# A helical minibinder against a type III secretion protein

The target is a type III secretion protein from Pseudomonadota, or possibly one domain of it: MPDSRLTLSTLLSLKKRRERRIRREITRLDREGDELNQRKQQLLQAHQQLWQQWRESSGQEQTLTPQQWKLYRAQLAGYYQQDHALQSQVAVTDNMFSRLQMEKDDQHLLLRQVLMEQEKLNILME

The starting binder has 65 residues: MSKIEKEALKAAKKALKKNGGDVDKTLKKARKKYPKSGSQKSMLFFLVFVKQLEKEAKKQEKKKQ

Predicted complex (target, then binder):
Amino acid sequence: MPDSRLTLSTLLSLKKRRERRIRREITRLDREGDELNQRKQQLLQAHQQLWQQWRESSGQEQTLTPQQWKLYRAQLAGYYQQDHALQSQVAVTDNMFSRLQMEKDDQHLLLRQVLMEQEKLNILME
Amino acid sequence: MSKIEKEALKAAKKALKKNGGDVDKTLKKARKKYPKSGSQKSMLFFLVFVKQLEKEAKKQEKKKQ
């Protein structure tokens, strides 16, 4: 350990390696966030299409037979079940996005810390 | 029972009374009025409303037999 400059240079290299790992993780989290946004838009579009289909299929009927009552209730229940499933998937997607954002915030804090440590080493080396 | 479900049952009974217990007339009018939107709450309301009307229709048919 006679050459403290070589020791500091090795430590700086380790910090730069950690910085690159953190930056790669942030890039991965950004990509996942884009995928979640695309998924959410697909779900919202599916919901809009389901509602449009319902509006177009709502014909006026004068009197319903017992068989027609059963069919109508089943159709409405089916619409409700599909809508409920879509809304549940949107909620899951929103929760995943919130957790992803929290992870990204954590990585940005780690990045800031590692950059400050590198700056301290640079000052010590000259 | 949820608040929306209670409101739907109450609305169905009120609509039936307004139409003299005529389930077919009540449904015909309700299909023009409901669901008020594509939201989950609006669809649940109308589903429960229709279930109550179907229950009443079955009850009325049983009395005729």

The site spans two target helices and the loop between them, Gln60 to Leu64. The binder's third helix lies along the target's Trp69, Tyr72, Arg73, Leu76 and Tyr80, while its second helix reaches the loop. All structures and binding outcomes here are computed, and none has been tested experimentally.

Each trial is compared with the current lead, initially the starting design. Changed residues belong to the binder, and the partners they touch belong to the target.

## Trial 1: Q40Y and L44V

Gln40 packs against the target's Tyr80 and His84, hydrogen-bonding to Tyr80 and the His84 backbone. Leu44 also rests on Tyr80. The variant's predicted affinity sinks below the current lead's, and no reliable pose emerges. Tyrosine may be too bulky or valine too short.

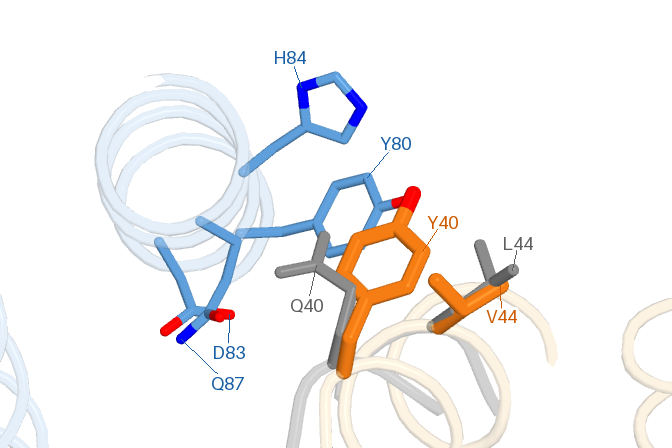
Q40Y and L44V overlaid on the earlier pose near target Tyr80 and His84, with old side chains gray, new ones orange and target residues blue. Throughout, dashed lines are the polar contacts of just the one model drawn; some don't hold up in repeat predictions, and the text doesn't count them.

## Trial 2: S37T and E54H

Ser37, in a loop, grazes the target's Trp51. Glu54 packs on Trp69 and Arg73 and forms a salt bridge with the latter. The pair is likely a setback. The binder's placement becomes uncertain, plausibly because histidine lacks the negative charge that complements Arg73, though S37T may contribute.

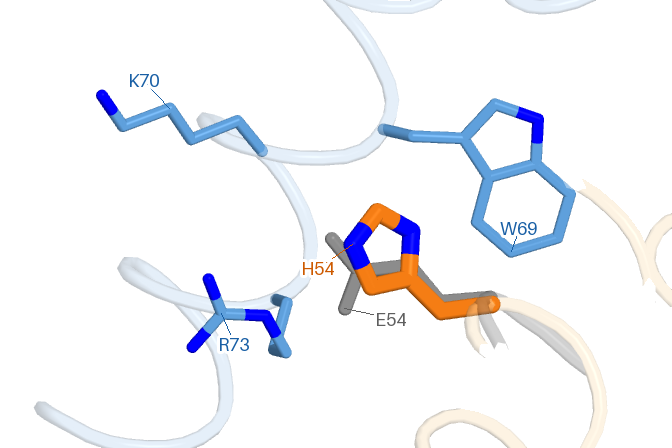
E54H overlaid on the earlier pose near target Trp69 and Arg73.

## Trial 3: K51P and E54K

Lys51 and Glu54 both lean on the target's Arg73, with Glu54 supplying the salt bridge. Together, the changes strongly disfavor predicted binding and leave no dependable pose. Proline can disrupt the third helix, while lysine puts like charges side by side.

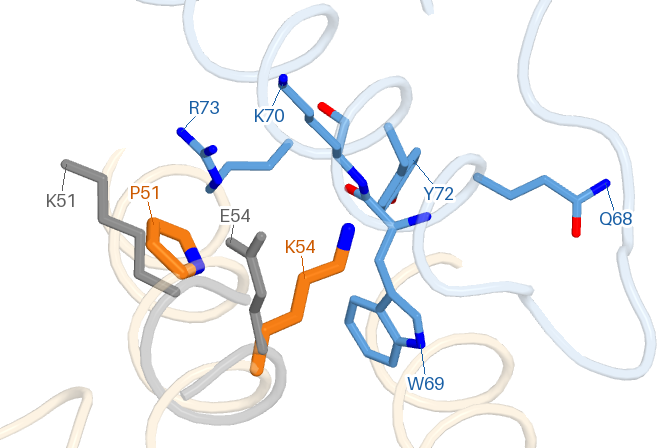
K51P and E54K overlaid on the earlier pose near target Trp69 and Arg73.

## Trial 4: D24L and L44I

Asp24 touches Thr63 in the target's loop, and Leu44 touches Tyr80. Predicted affinity goes down sharply. The new contacts cannot be assigned, so the cause is open: leucine removes a polar group beside the loop, and isoleucine alters the shape presented to Tyr80.

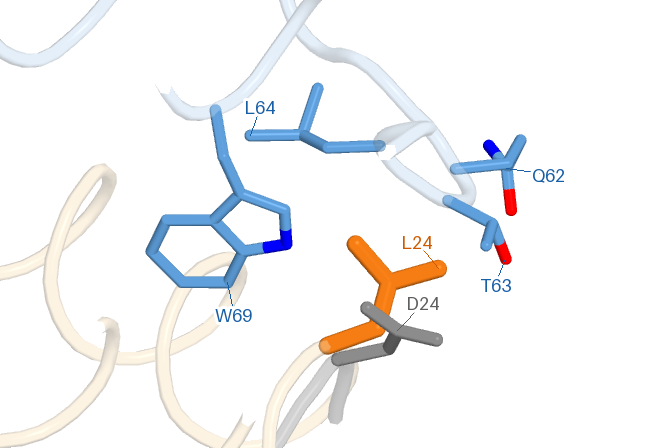
D24L overlaid on the earlier pose near target Thr63 and Leu64.

## Trial 5: F46P and E54Q

Phe46 packs on the target's Leu76, and Glu54 pairs with Arg73. The variant's computed affinity falls far below the current lead's, with no trustworthy pose. Losing an aromatic ring, straining the helix and neutralizing the acid could each be responsible.

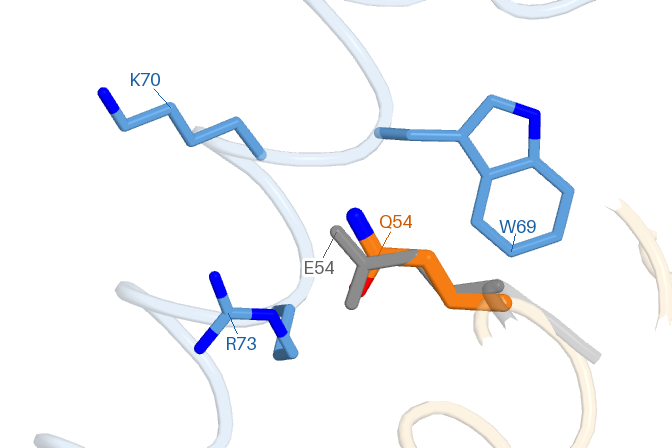
E54Q overlaid on the earlier pose near target Trp69 and Arg73.

## Trial 6: L47P

Leu47 sits against the target's Leu76, Ala77 and Tyr80. L47P is likely a major setback, and the complex is no longer modelled with confidence. Proline has no backbone hydrogen to donate, so it probably distorts the helix while leaving this hydrophobic patch poorly covered.

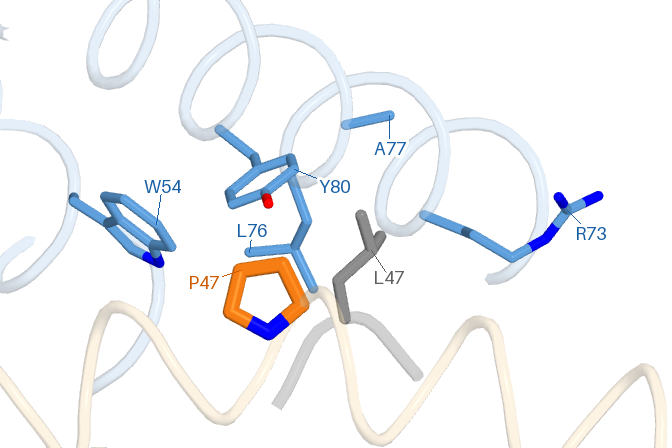
L47P near target Leu76, Ala77 and Tyr80.

## Trial 7: K32Q

Lys32, on the second helix, has no lasting contact with the target. K32Q has a roughly neutral influence on predicted binding and is not kept. Gln32 hydrogen-bonds to the target's Glu61, and the binder's Gly38 backbone to Tyr79. Such bonds may do little more than replace bonds to water.

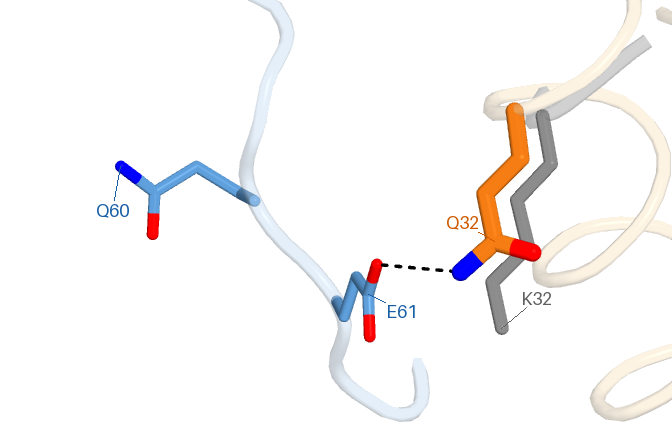
K32Q near target Gln60 and Glu61.

## Trial 8: R31K and L53I

Arg31 packs on the target's Tyr72, and Leu53 on Trp69. Predicted affinity goes down, and the pose is unresolved. Both changes look conservative, but lysine lacks arginine's flat guanidinium group, and isoleucine branches close to the backbone. Either might fit an aromatic neighbor less well.

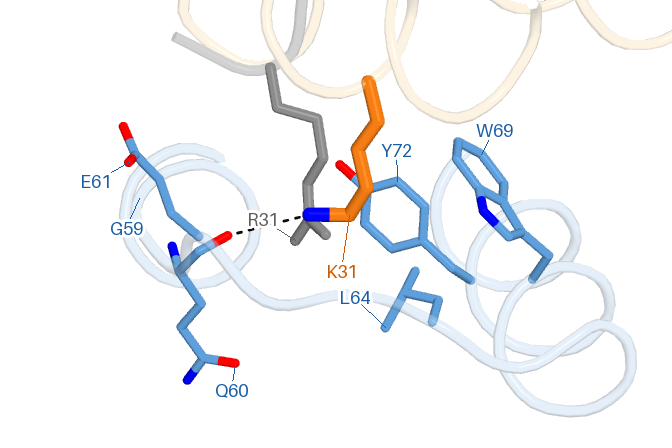
R31K near target Gly59, Glu61 and Tyr72.

## Trial 9: L27K

Leu27 nestles against the target's Leu64 and Trp69. The variant's affinity probably drops below the current lead's. No firm pose is available, but placing a charge between these nonpolar side chains would be expected to cost favorable contact with water.

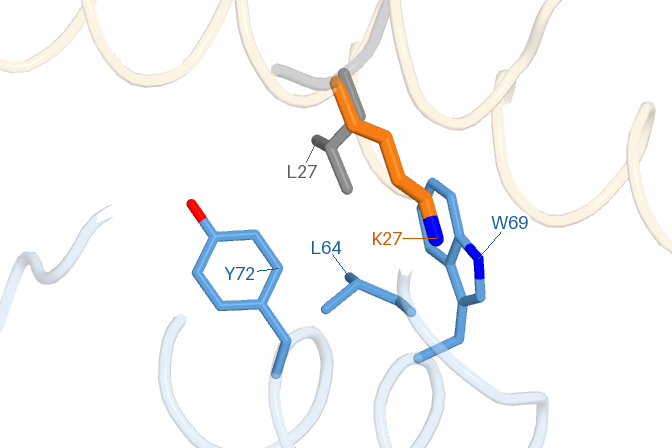
L27K overlaid on the earlier pose near target Leu64, Trp69 and Tyr72.

## Trial 10: E54W

Glu54 lies against the target's Trp69 while bridging to Arg73. E54W is likely a severe setback, with no convincing placement of the binder. Tryptophan could in principle stack on either partner, but that apparently cannot make up for the lost charge pair.

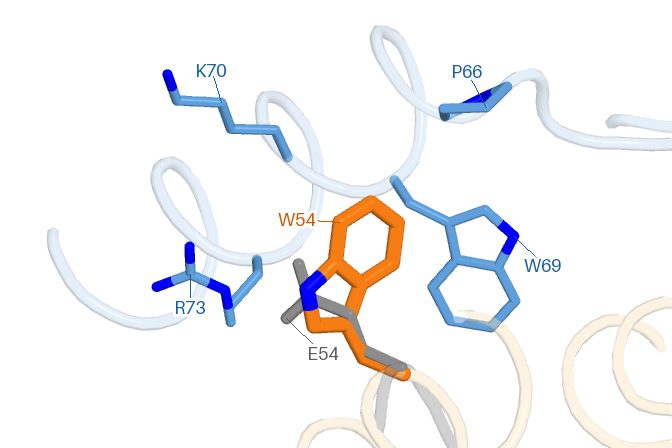
E54W overlaid on the earlier pose near target Trp69 and Arg73.

## Trial 11: Q40H

Gln40 packs and hydrogen-bonds at the target's Tyr80 and His84. Q40H favors predicted binding, and the variant becomes the current lead. His40 still packs on both, reaches Gln87 and hydrogen-bonds to Asp83, although the binder's Pro35 loses contact with Trp51. A compact polar ring seems to suit this mix of aromatic and acidic partners. The larger tyrosine of trial 1 may not, but it was tested only alongside L44V.

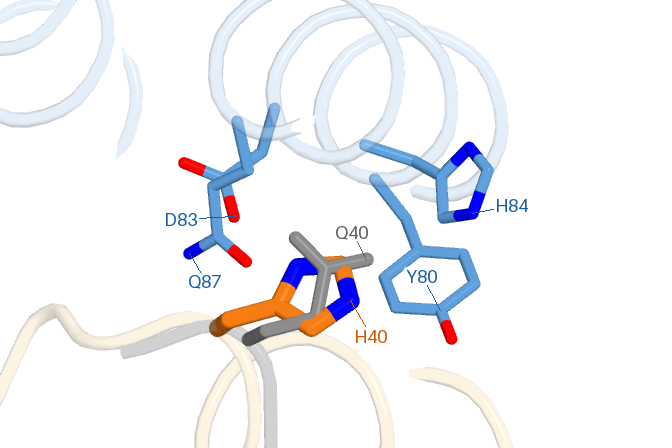
Q40H near target Tyr80, Asp83, His84 and Gln87.

## Trial 12: E54K

Glu54, the salt-bridge partner of the target's Arg73, is now changed to lysine alone. Predicted affinity goes down steeply, and no credible pose remains. Charge reversal is thus damaging even without the proline of trial 3, probably because repulsion replaces attraction.

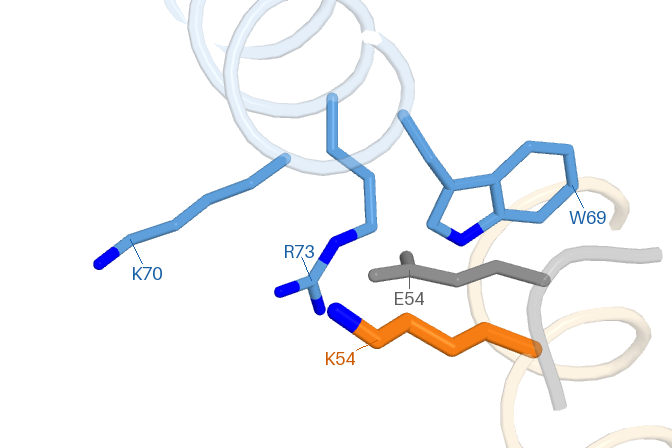
E54K near target Trp69, Lys70 and Arg73.

## Trial 13: R31L and L53I

In the current lead, Arg31 packs on the target's Ser58, Gly59 and Tyr72, hydrogen-bonding to Tyr72 and the Ser58 backbone. Leu53 touches Trp69. The variant's affinity probably sinks far below the current lead's, and its pose is uncertain. Leucine cannot make arginine's side-chain hydrogen bonds, though L53I, shared with trial 8, may also be harmful.

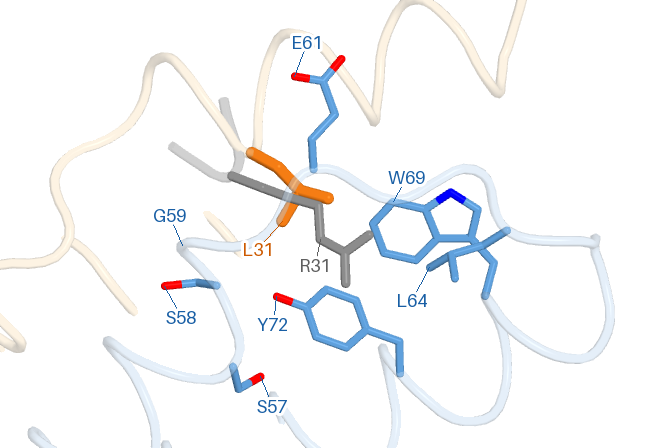
R31L near target Ser58, Gly59 and Tyr72.

## Trial 14: R31Q and K32R

Arg31 bonds to the target's Ser58 backbone and Tyr72, while Lys32 has no steady partner. The pair is likely an improvement and joins Q40H in the current lead.

Gln31 keeps a hydrogen bond to Tyr72, packs along Gly59 to Glu61 and bonds to the backbone of Gln60 and Gln62. Arg32 forms a salt bridge with Glu61. The binder's Pro35 gains contact with Ser58 and Gly59, and its Lys28 takes over from Asp24 in bonding to Thr63. An amide both donates and accepts hydrogen bonds, which may suit the loop's backbone, but neither change can be credited alone.

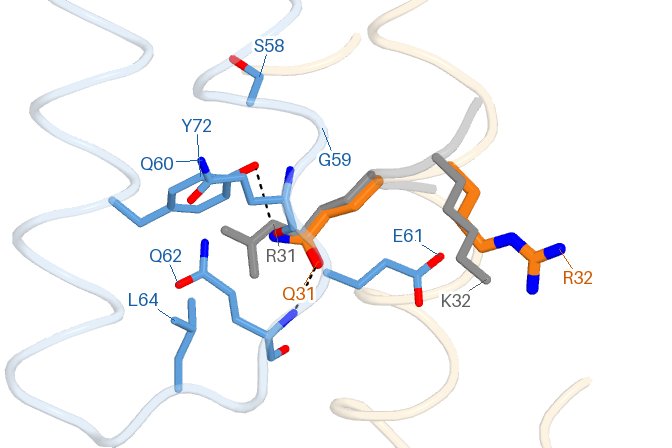
R31Q and K32R near target Gln60, Glu61, Gln62 and Tyr72.

## Trial 15: P35G and S37G

Pro35 packs on the target's Trp54, Ser58 and Gly59, and Ser37 brushes Trp54. The changes have little net influence on predicted binding and are set aside. The Gly35 backbone hydrogen-bonds to Trp54, which Gly37 still only skims. The binder's Leu27 trades Leu64 for Tyr72 and its Gln31 gains Ser58, but its Lys28 loses Gln62 and the bond to Thr63. Gains and losses appear to cancel.

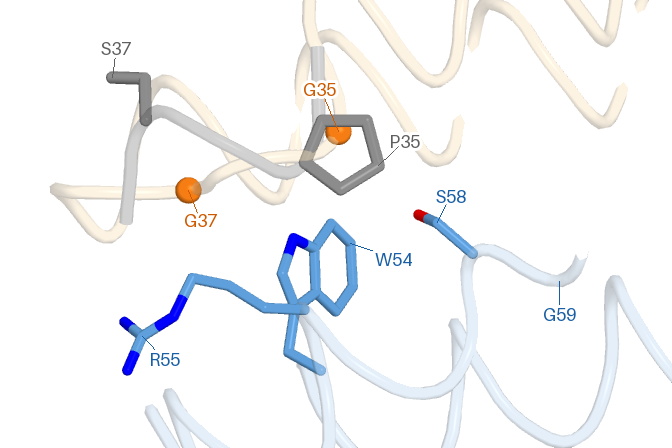
P35G and S37G near target Trp54, Ser58 and Gly59.

## Trial 16: L27I and Q31T

Leu27 packs on the target's Leu64 and Trp69, and Gln31 bonds to the loop backbone and Tyr72. Predicted affinity goes down heavily, without a reliable pose. Threonine is probably too short to span glutamine's partners, and both replacements are β-branched, which helices tend to disfavor.

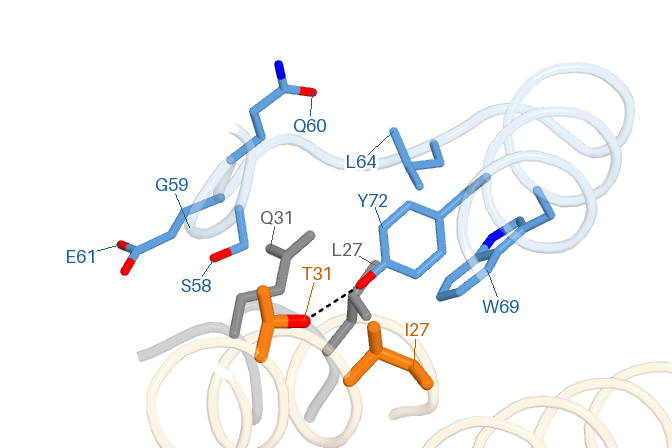
L27I and Q31T overlaid on the earlier pose near target Gln60, Leu64, Trp69 and Tyr72.

## Trial 17: D24N and P35G

Asp24 touches the target's Thr63, and Pro35 rests on Trp54, Ser58 and Gly59. The variant's affinity probably rises above the current lead's, and both changes are kept.

Asn24 stays against Thr63 and adds a hydrogen bond to the Leu64 backbone, while the Gly35 backbone bonds to Ser58. The binder's Leu27 gains Tyr72, its Gln31 gains Ser58, and its Val50 shifts from Trp69 to Arg73. Asparagine offers a donor that aspartate lacks, and glycine may allow a closer approach. P35G brought no gain with S37G, which hints at a role for D24N without isolating it.

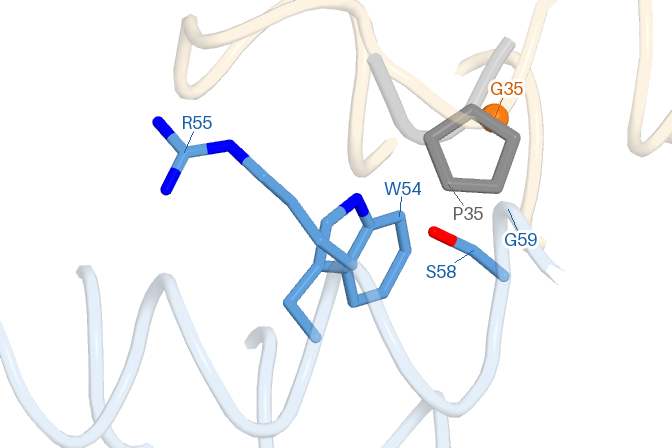
P35G near target Trp54, Ser58 and Gly59.

## The resulting design

The best design overall carries D24N, R31Q, K32R, P35G and Q40H: MSKIEKEALKAAKKALKKNGGDVNKTLKKAQRKYGKSGSHKSMLFFLVFVKQLEKEAKKQEKKKQ

Its interface is confidently modelled, and it is predicted to bind far better than the starting design.

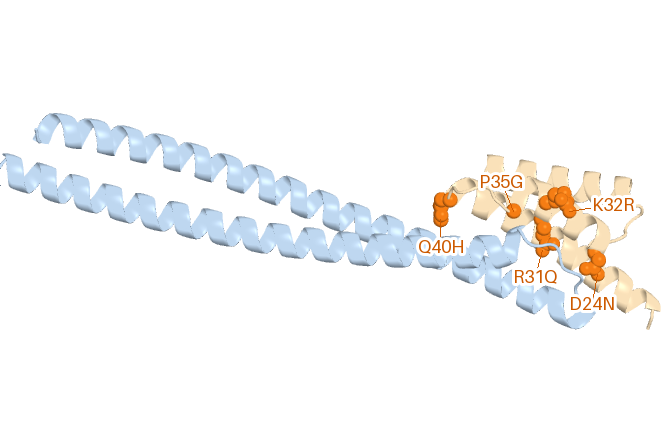
The final complex, with the target pale blue, the binder pale orange and side chains that differ from the start as orange spheres.

## What this target wants

The predictions favor an unbroken third helix with a hydrophobic face: the binder's Met43, Leu44, Phe46, Leu47, Val50 and Leu53 cover the target's Trp54, Trp69, Tyr72, Leu76 and Tyr80. Leu27 adds nonpolar packing on Leu64, Trp69 and Tyr72. They also favor glutamate at binder position 54, opposite the target's Arg73, and histidine at 40, beside its Tyr80, Asp83 and His84.

Along the target's loop and the helix end before it, the favored combination is polar: amides at binder positions 24 and 31 for backbone hydrogen bonds, arginine at 32 for Glu61, and glycine at 35 by Ser58. These arrived in pairs, so their separate worth is uncertain.

The predictions argue against proline in the third helix, lysine at binder position 27 and loss of the acid at 54. Even the conservative changes at 27, 44 and 53 deserve caution, since they appeared only in paired variants predicted to bind less well.